# Recognizing a mixed nonpolar and acidic surface on a Stage 0 sporulation protein A homolog

A surface that sets hydrocarbon beside charge poses a double problem. A partner must fit the nonpolar side chains closely enough to displace water, while compensating any polar groups it covers. The site considered here, on a bacterial Stage 0 sporulation protein A homolog, is of this kind: a largely nonpolar helix face bordered by loops that carry carboxylates and exposed backbone.

Target sequence: MAIKVLIADDDALIREGLKIILQTDDRFEVMECVDNGAMALEYCSRQQVDVALLDVRMPVMDGLEAAREISAKTKTKPLILTTFDDDDFILNAVKYGARGYLLKGSPPARIMDAIRIVHEGGTVMQDVAMDIIKGELSSGKKGGIPEGLLTERETEIAALIAKGLSNKDIAARLFMSEGTVKNYISAILGKTGLEHRTQLAIYYLTGEKGEGCGD

The starting design is a helical minibinder of 72 residues: SRALRHLGNPLEQAFTMYRAVKAILERKRRRGEQEGLAELERVAGEFRIRYARVSREYRRTARIDAIERRLQ

Each candidate makes a substitution in the best design so far and is compared with it. All structures and binding outcomes are computational estimates, and none has been measured.

## 1. Candidate Q13F

For Q13F, the model expects binding to fall sharply. Gln13, in the binder's first helix, rests against target Ile14 and Lys104 and hydrogen-bonds to the Lys104 backbone. Phenylalanine touches both residues and target Gly105 but cannot make that bond. The binder shifts and loses contacts with target Ile14, Ile21 and Pro108 from other positions, suggesting that the ring is too bulky here.

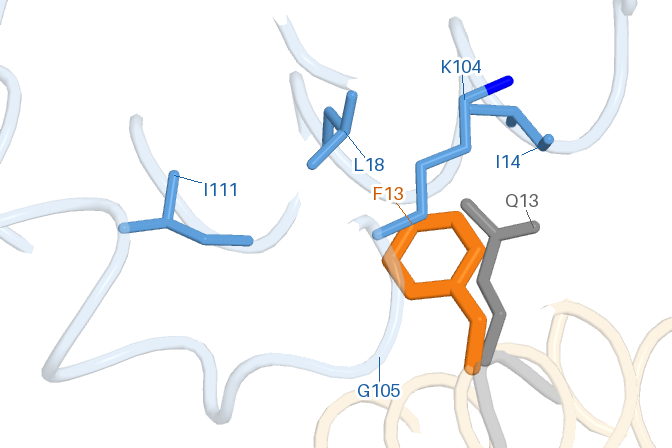
Q13F near target Ile14, Lys104 and Gly105, with the old side chain gray, the new one orange and target residues blue. Throughout, dashed lines are the polar contacts of just the one model drawn; the discussion ignores those that don't recur across predictions.

## 2. Candidate R50E

Swapping in R50E is predicted to leave a far weaker binder. Arg50, in the binder's second helix, forms a salt bridge with target Asp11 and lies against target Leu13. With glutamate, the model finds no reliable placement for the binder, plausibly because an attraction to Asp11 becomes a repulsion.

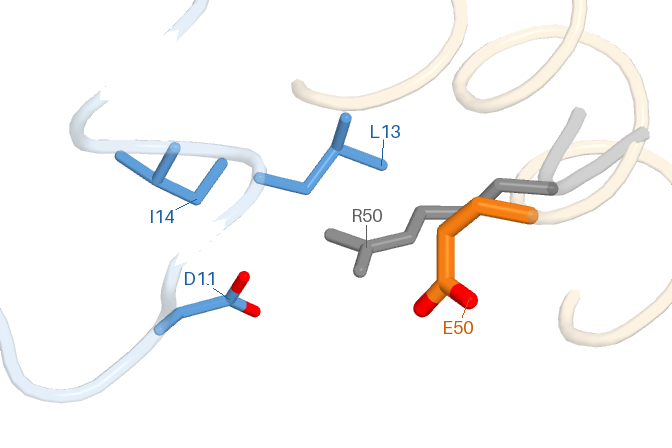
R50E with target Asp11, Leu13 and Ile14.

## 3. Candidate F47L

In the F47L variant, the modelled association is weaker than in the best design so far. Phe47, in the binder's second helix, covers target Leu13, Ile14 and Gly17. Leucine reaches only Leu13, and the binder shifts, bringing its Glu39 near the like charge of target Glu16. A flat ring probably suits the shallow surface over a glycine better than a branched chain does.

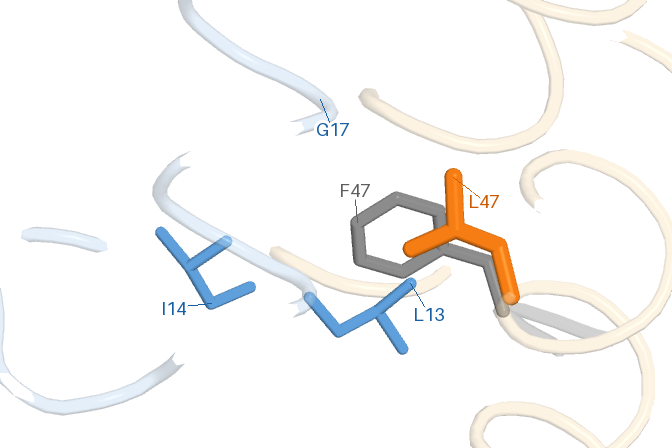
F47L with target Leu13, Ile14 and Gly17.

## 4. Candidate R50K

What R50K does to predicted binding is reduce it greatly. Lysine keeps both the salt bridge to target Asp11 and the contact with target Leu13, so the contacts do not explain the loss. Positive charge alone appears insufficient, and the shape of arginine's flat guanidinium group may matter.

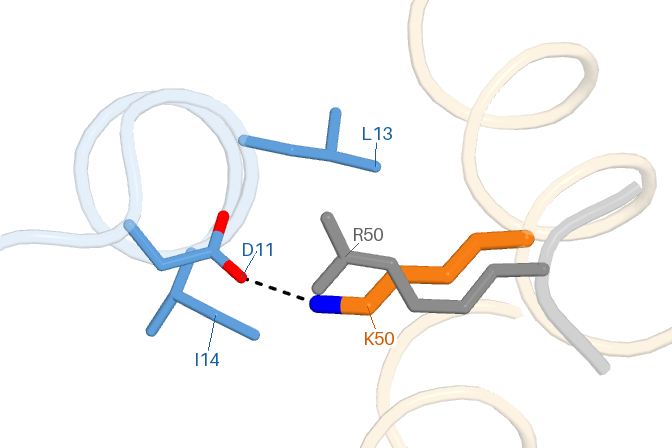
R50K beside target Asp11, Leu13 and Ile14.

## 5. Candidate R42P

Computed binding by the R42P variant trails far behind that of the best design so far. Binder Arg42 pairs with target Glu16, whereas the proline variant has no dependable bound arrangement. Proline removes the charge and probably also distorts the second helix, since it cannot donate a backbone hydrogen bond. This candidate cannot separate the two effects.

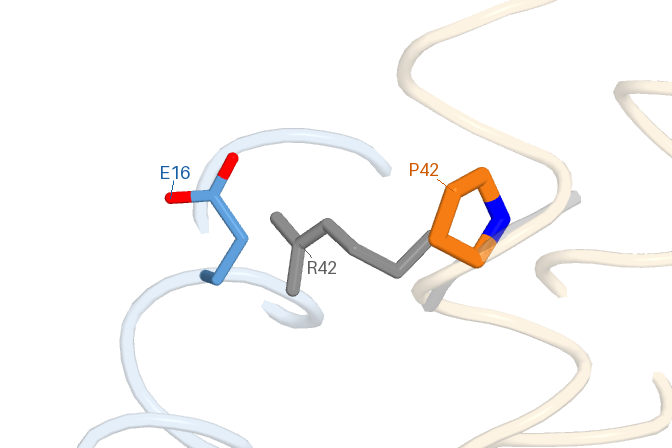
R42P with target Glu16.

## 6. Candidate Q13D

For Q13D, the model expects a steep drop in binding. Glutamine's contacts with target Ile14 and Lys104 give way to a complex that cannot be placed with confidence. Aspartate cannot donate a hydrogen bond as the amide can, and its charge is probably costly to bury beside Ile14.

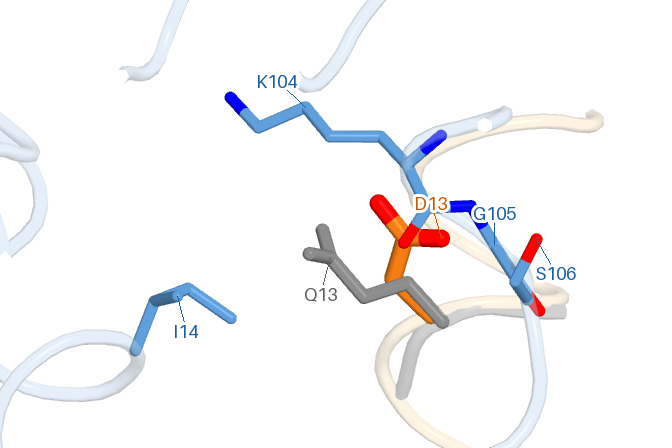
Q13D laid onto the earlier design's pose, with target Ile14, Lys104, Gly105 and Ser106.

## 7. Candidate Q13I

Swapping in Q13I is predicted to leave about as good a binder. Isoleucine still touches target Lys104 but gives up the backbone hydrogen bond and the contact with target Ile14. Elsewhere, binder Ile24 gains target Ile20, while binder Val21 loses target Ile21. Glutamine's hydrogen bond thus seems dispensable, although the starting design remains the best so far.

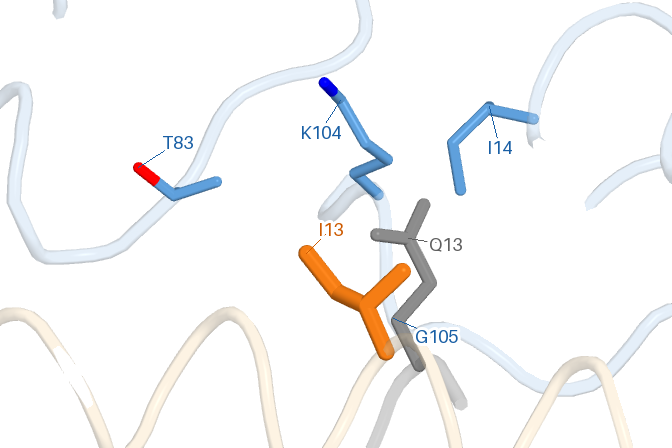
Q13I with target Ile14, Thr83, Lys104 and Gly105.

## 8. Candidate F47H

In the F47H variant, the predicted association is far weaker than in the best design so far. Phenylalanine spans target Leu13, Ile14 and Gly17, but histidine yields no trustworthy docking. Its smaller, polar ring probably gains too little from this nonpolar patch to pay for shedding water.

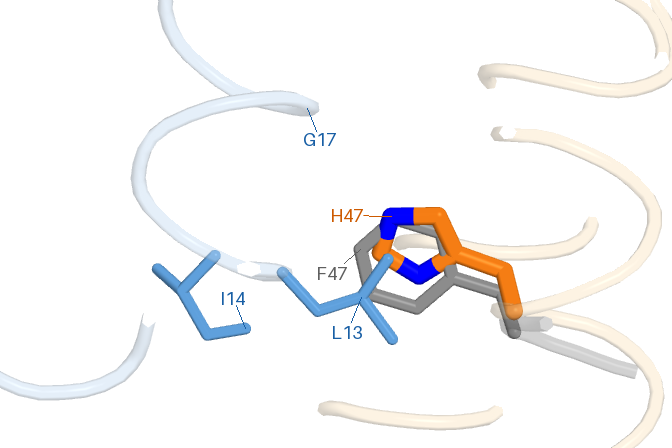
F47H laid onto the earlier design's pose, with target Leu13, Ile14 and Gly17.

## 9. Candidate Q13A

What Q13A does to predicted binding is improve it. Of glutamine's interactions, alanine retains only the packing against target Lys104, and the binder settles differently. Its Pro10 now meets target Thr83, and its Thr16 touches target Gly105 and hydrogen-bonds to that backbone. Binder Met17 and Val21 lose target Ile21, and binder Ala20 loses target Pro108.

A small, uncharged side chain apparently lets the first helix sit better against the target's loops, outweighing those losses. Q13A is carried forward.

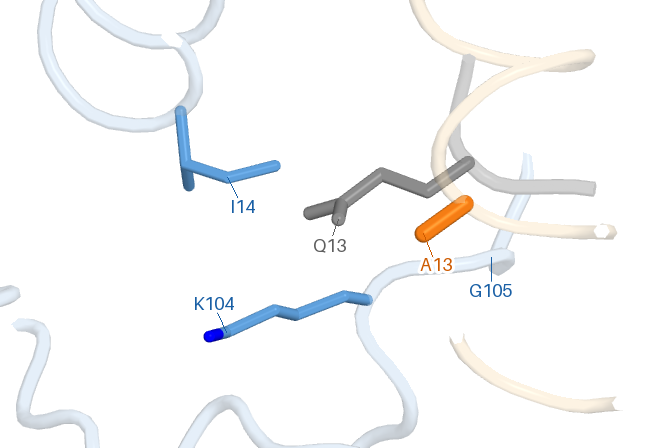
Q13A with target Ile14, Lys104 and Gly105.

## 10. Candidate F47V

Modelled binding by the F47V variant falls far short of the best design so far, which now contains Ala13. Without the ring over target Leu13, Ile14 and Gly17, no convincing complex emerges. Valine is nonpolar, but it is probably too short to span the patch, and its branching is poorly suited to a helix.

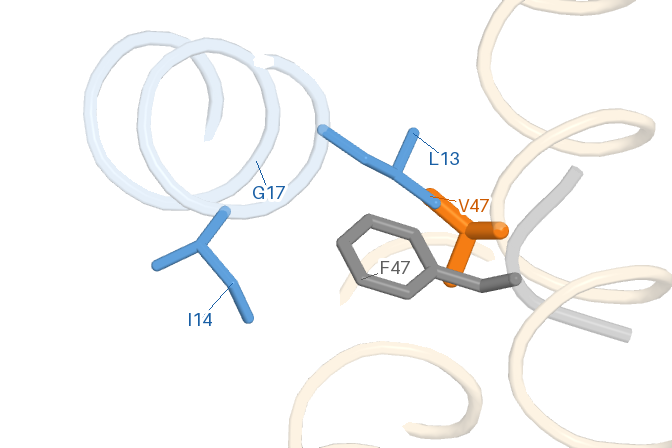
F47V laid onto the earlier design's pose, with target Leu13, Ile14 and Gly17.

## 11. Candidate P10E

For P10E, the model expects binding to rise. Glutamate touches target Thr83 just as proline does, and the gains appear nearer the start of the first helix. Binder Arg2 meets target Asp86, binder Arg5 meets target Asp85, and binder His6 hydrogen-bonds to Thr83.

Removing proline may allow a more regular helix that presents these residues to the acidic loop, so the benefit need not come from glutamate's charge. P10E is carried forward alongside Q13A.

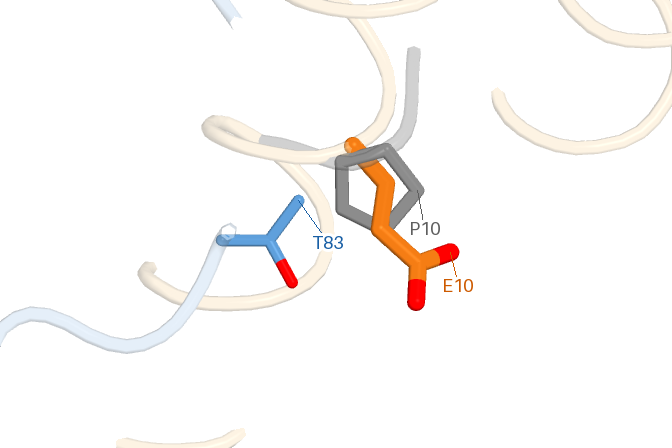
P10E with target Thr83.

## 12. Candidate E12R

Swapping in E12R leaves predicted binding about equally good. Glu12, in the binder's first helix, lies against target Gly105, which arginine only grazes. Tolerance of a charge reversal suggests that this position contributes little electrostatically. Glu12 is retained.

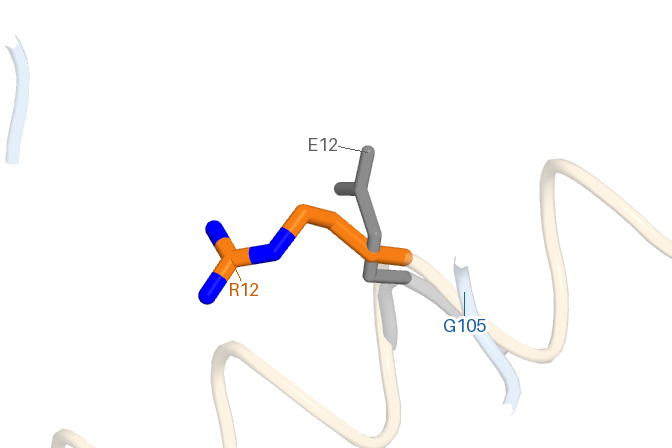
E12R with target Gly105.

## 13. Candidate R5Y

In the R5Y variant, the computed association is weaker than in the best design so far. Binder Arg5 forms salt bridges with target Asp85 and Asp86, while tyrosine finds no consistent partner. Contacts from binder Arg2, His6 and Asn9 to the same loop also disappear, suggesting that the cation helps hold this whole segment in place.

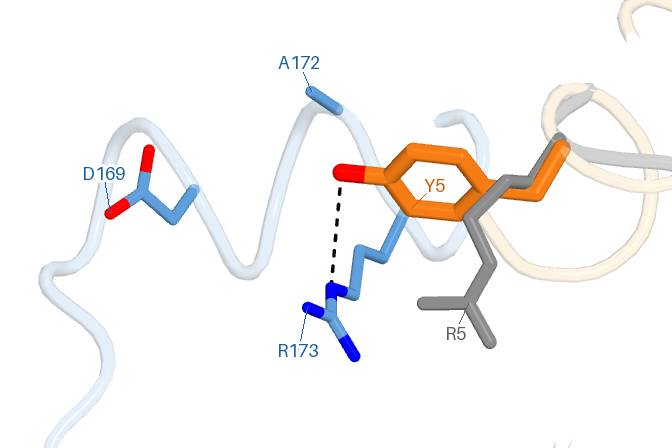
R5Y with the old binder laid onto the new pose, showing target Asp169, Ala172 and Arg173.

## 14. Candidate M17H

What M17H does to modelled binding is reduce it severely. Met17, in the binder's first helix, nestles against target Ile14, Gly17 and Leu18. With histidine, the binder's position becomes uncertain. The likely difficulty is a polar ring facing side chains that offer it no hydrogen bonds.

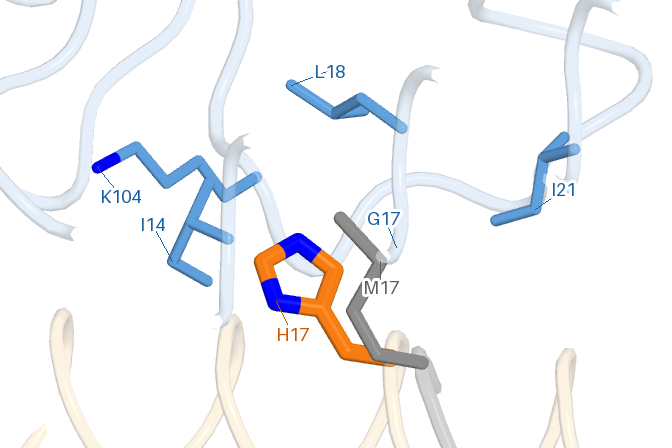
M17H laid onto the earlier design's pose, with target Ile14, Gly17, Leu18, Ile21 and Lys104.

## 15. Candidate R50Y

Predicted binding by the R50Y variant trails that of the best design so far. Tyrosine preserves the contact with target Leu13 but not the salt bridge to target Asp11. Binder Arg5 also loses its bridge to target Asp86, and binder Met17 loses target Ile14. Read with the lysine and glutamate results, this suggests that arginine serves by combining positive charge with a long, flat-ended shape.

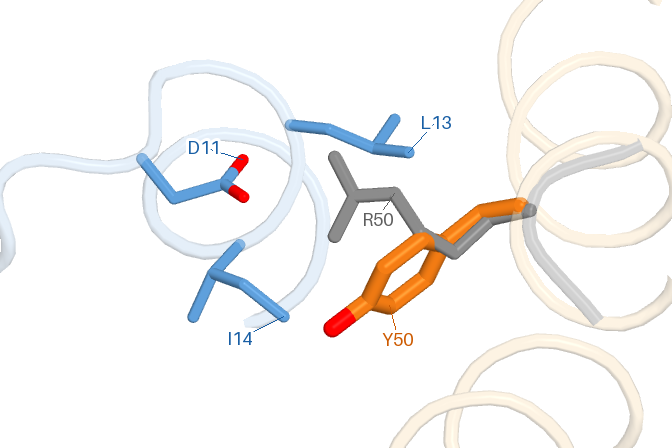
R50Y with target Asp11, Leu13 and Ile14.

## 16. Candidate F47W

For F47W, the model expects binding to fall a long way. Tryptophan keeps target Leu13 and Ile14 but no longer covers target Gly17, and binder Met17 parts from Ile14. The larger ring probably cannot seat as phenylalanine does, so being aromatic appears not to be enough.

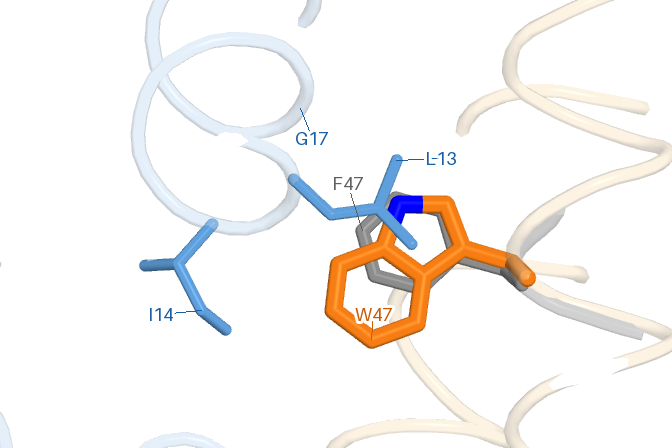
F47W with the old binder laid onto the new pose, showing target Leu13, Ile14 and Gly17.

## 17. Candidate A20I

Swapping in A20I is expected to leave a much weaker binder. Ala20, in the binder's first helix, touches target Ile21, and isoleucine reaches target Pro108 as well. However, binder Ile24 loses target Ile20 and Ile21, and binder Met17 loses target Ile14. The added bulk seems to act as a wedge, lifting its neighbours from the surface.

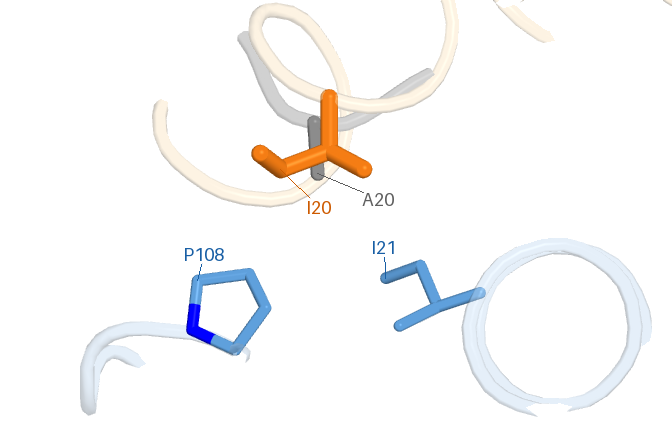
A20I with target Ile21 and Pro108.

## 18. Candidate M17F

In the M17F variant, the predicted association is about as strong as in the best design so far. Phenylalanine keeps methionine's contacts with target Ile14, Gly17 and Leu18 and adds target Ile21 and Lys104. The wider footprint brings no clear advantage, which suggests that nonpolar character matters more here than exact shape. Met17 is retained.

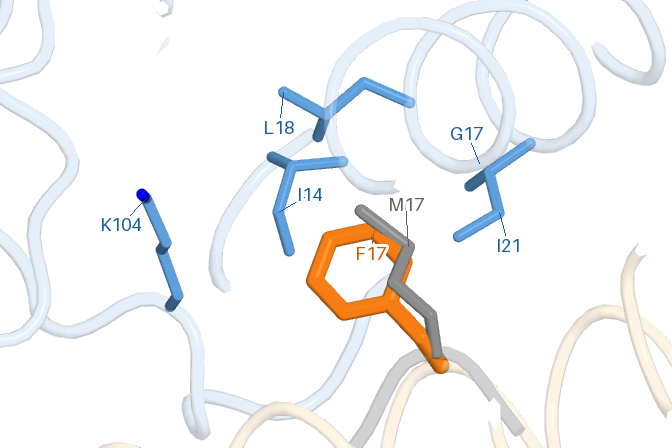
M17F with target Ile14, Gly17, Leu18, Ile21 and Lys104.

## What this target wants from a binder

The best design overall carries Q13A and P10E, and it is predicted to bind far better than the starting design.

Final sequence: SRALRHLGNELEAAFTMYRAVKAILERKRRRGEQEGLAELERVAGEFRIRYARVSREYRRTARIDAIERRLQ

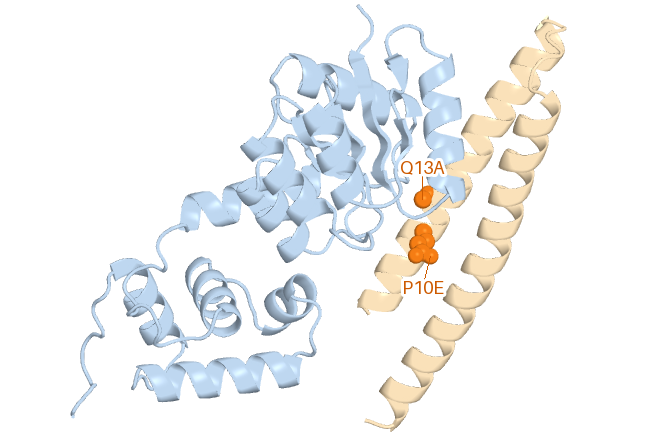
The final complex, with the target pale blue, the binder pale orange and the substituted binder side chains, Glu10 and Ala13, as orange spheres.

The predictions favor a closely fitted nonpolar core over the target helix from Leu13 to Ile21. Binder position 47 prefers phenylalanine to every alternative tried, while position 17 accepts methionine or phenylalanine. Alanine is favored at binder positions 13 and 20, probably because it lets neighbours reach the target, as binder Thr16 does at the backbone of target Gly105.

Around this core, the predictions favor binder arginines facing target carboxylates: Arg50 with Asp11, Arg5 with Asp85 and Asp86, and Arg42 with Glu16, although the last is tested only against proline. Binder position 12 tolerates either charge. The changes to avoid are proline within the contacting helices, histidine in the nonpolar core, an aromatic ring or carboxylate at position 13, extra bulk at position 20, and even so mild an exchange as lysine for Arg50.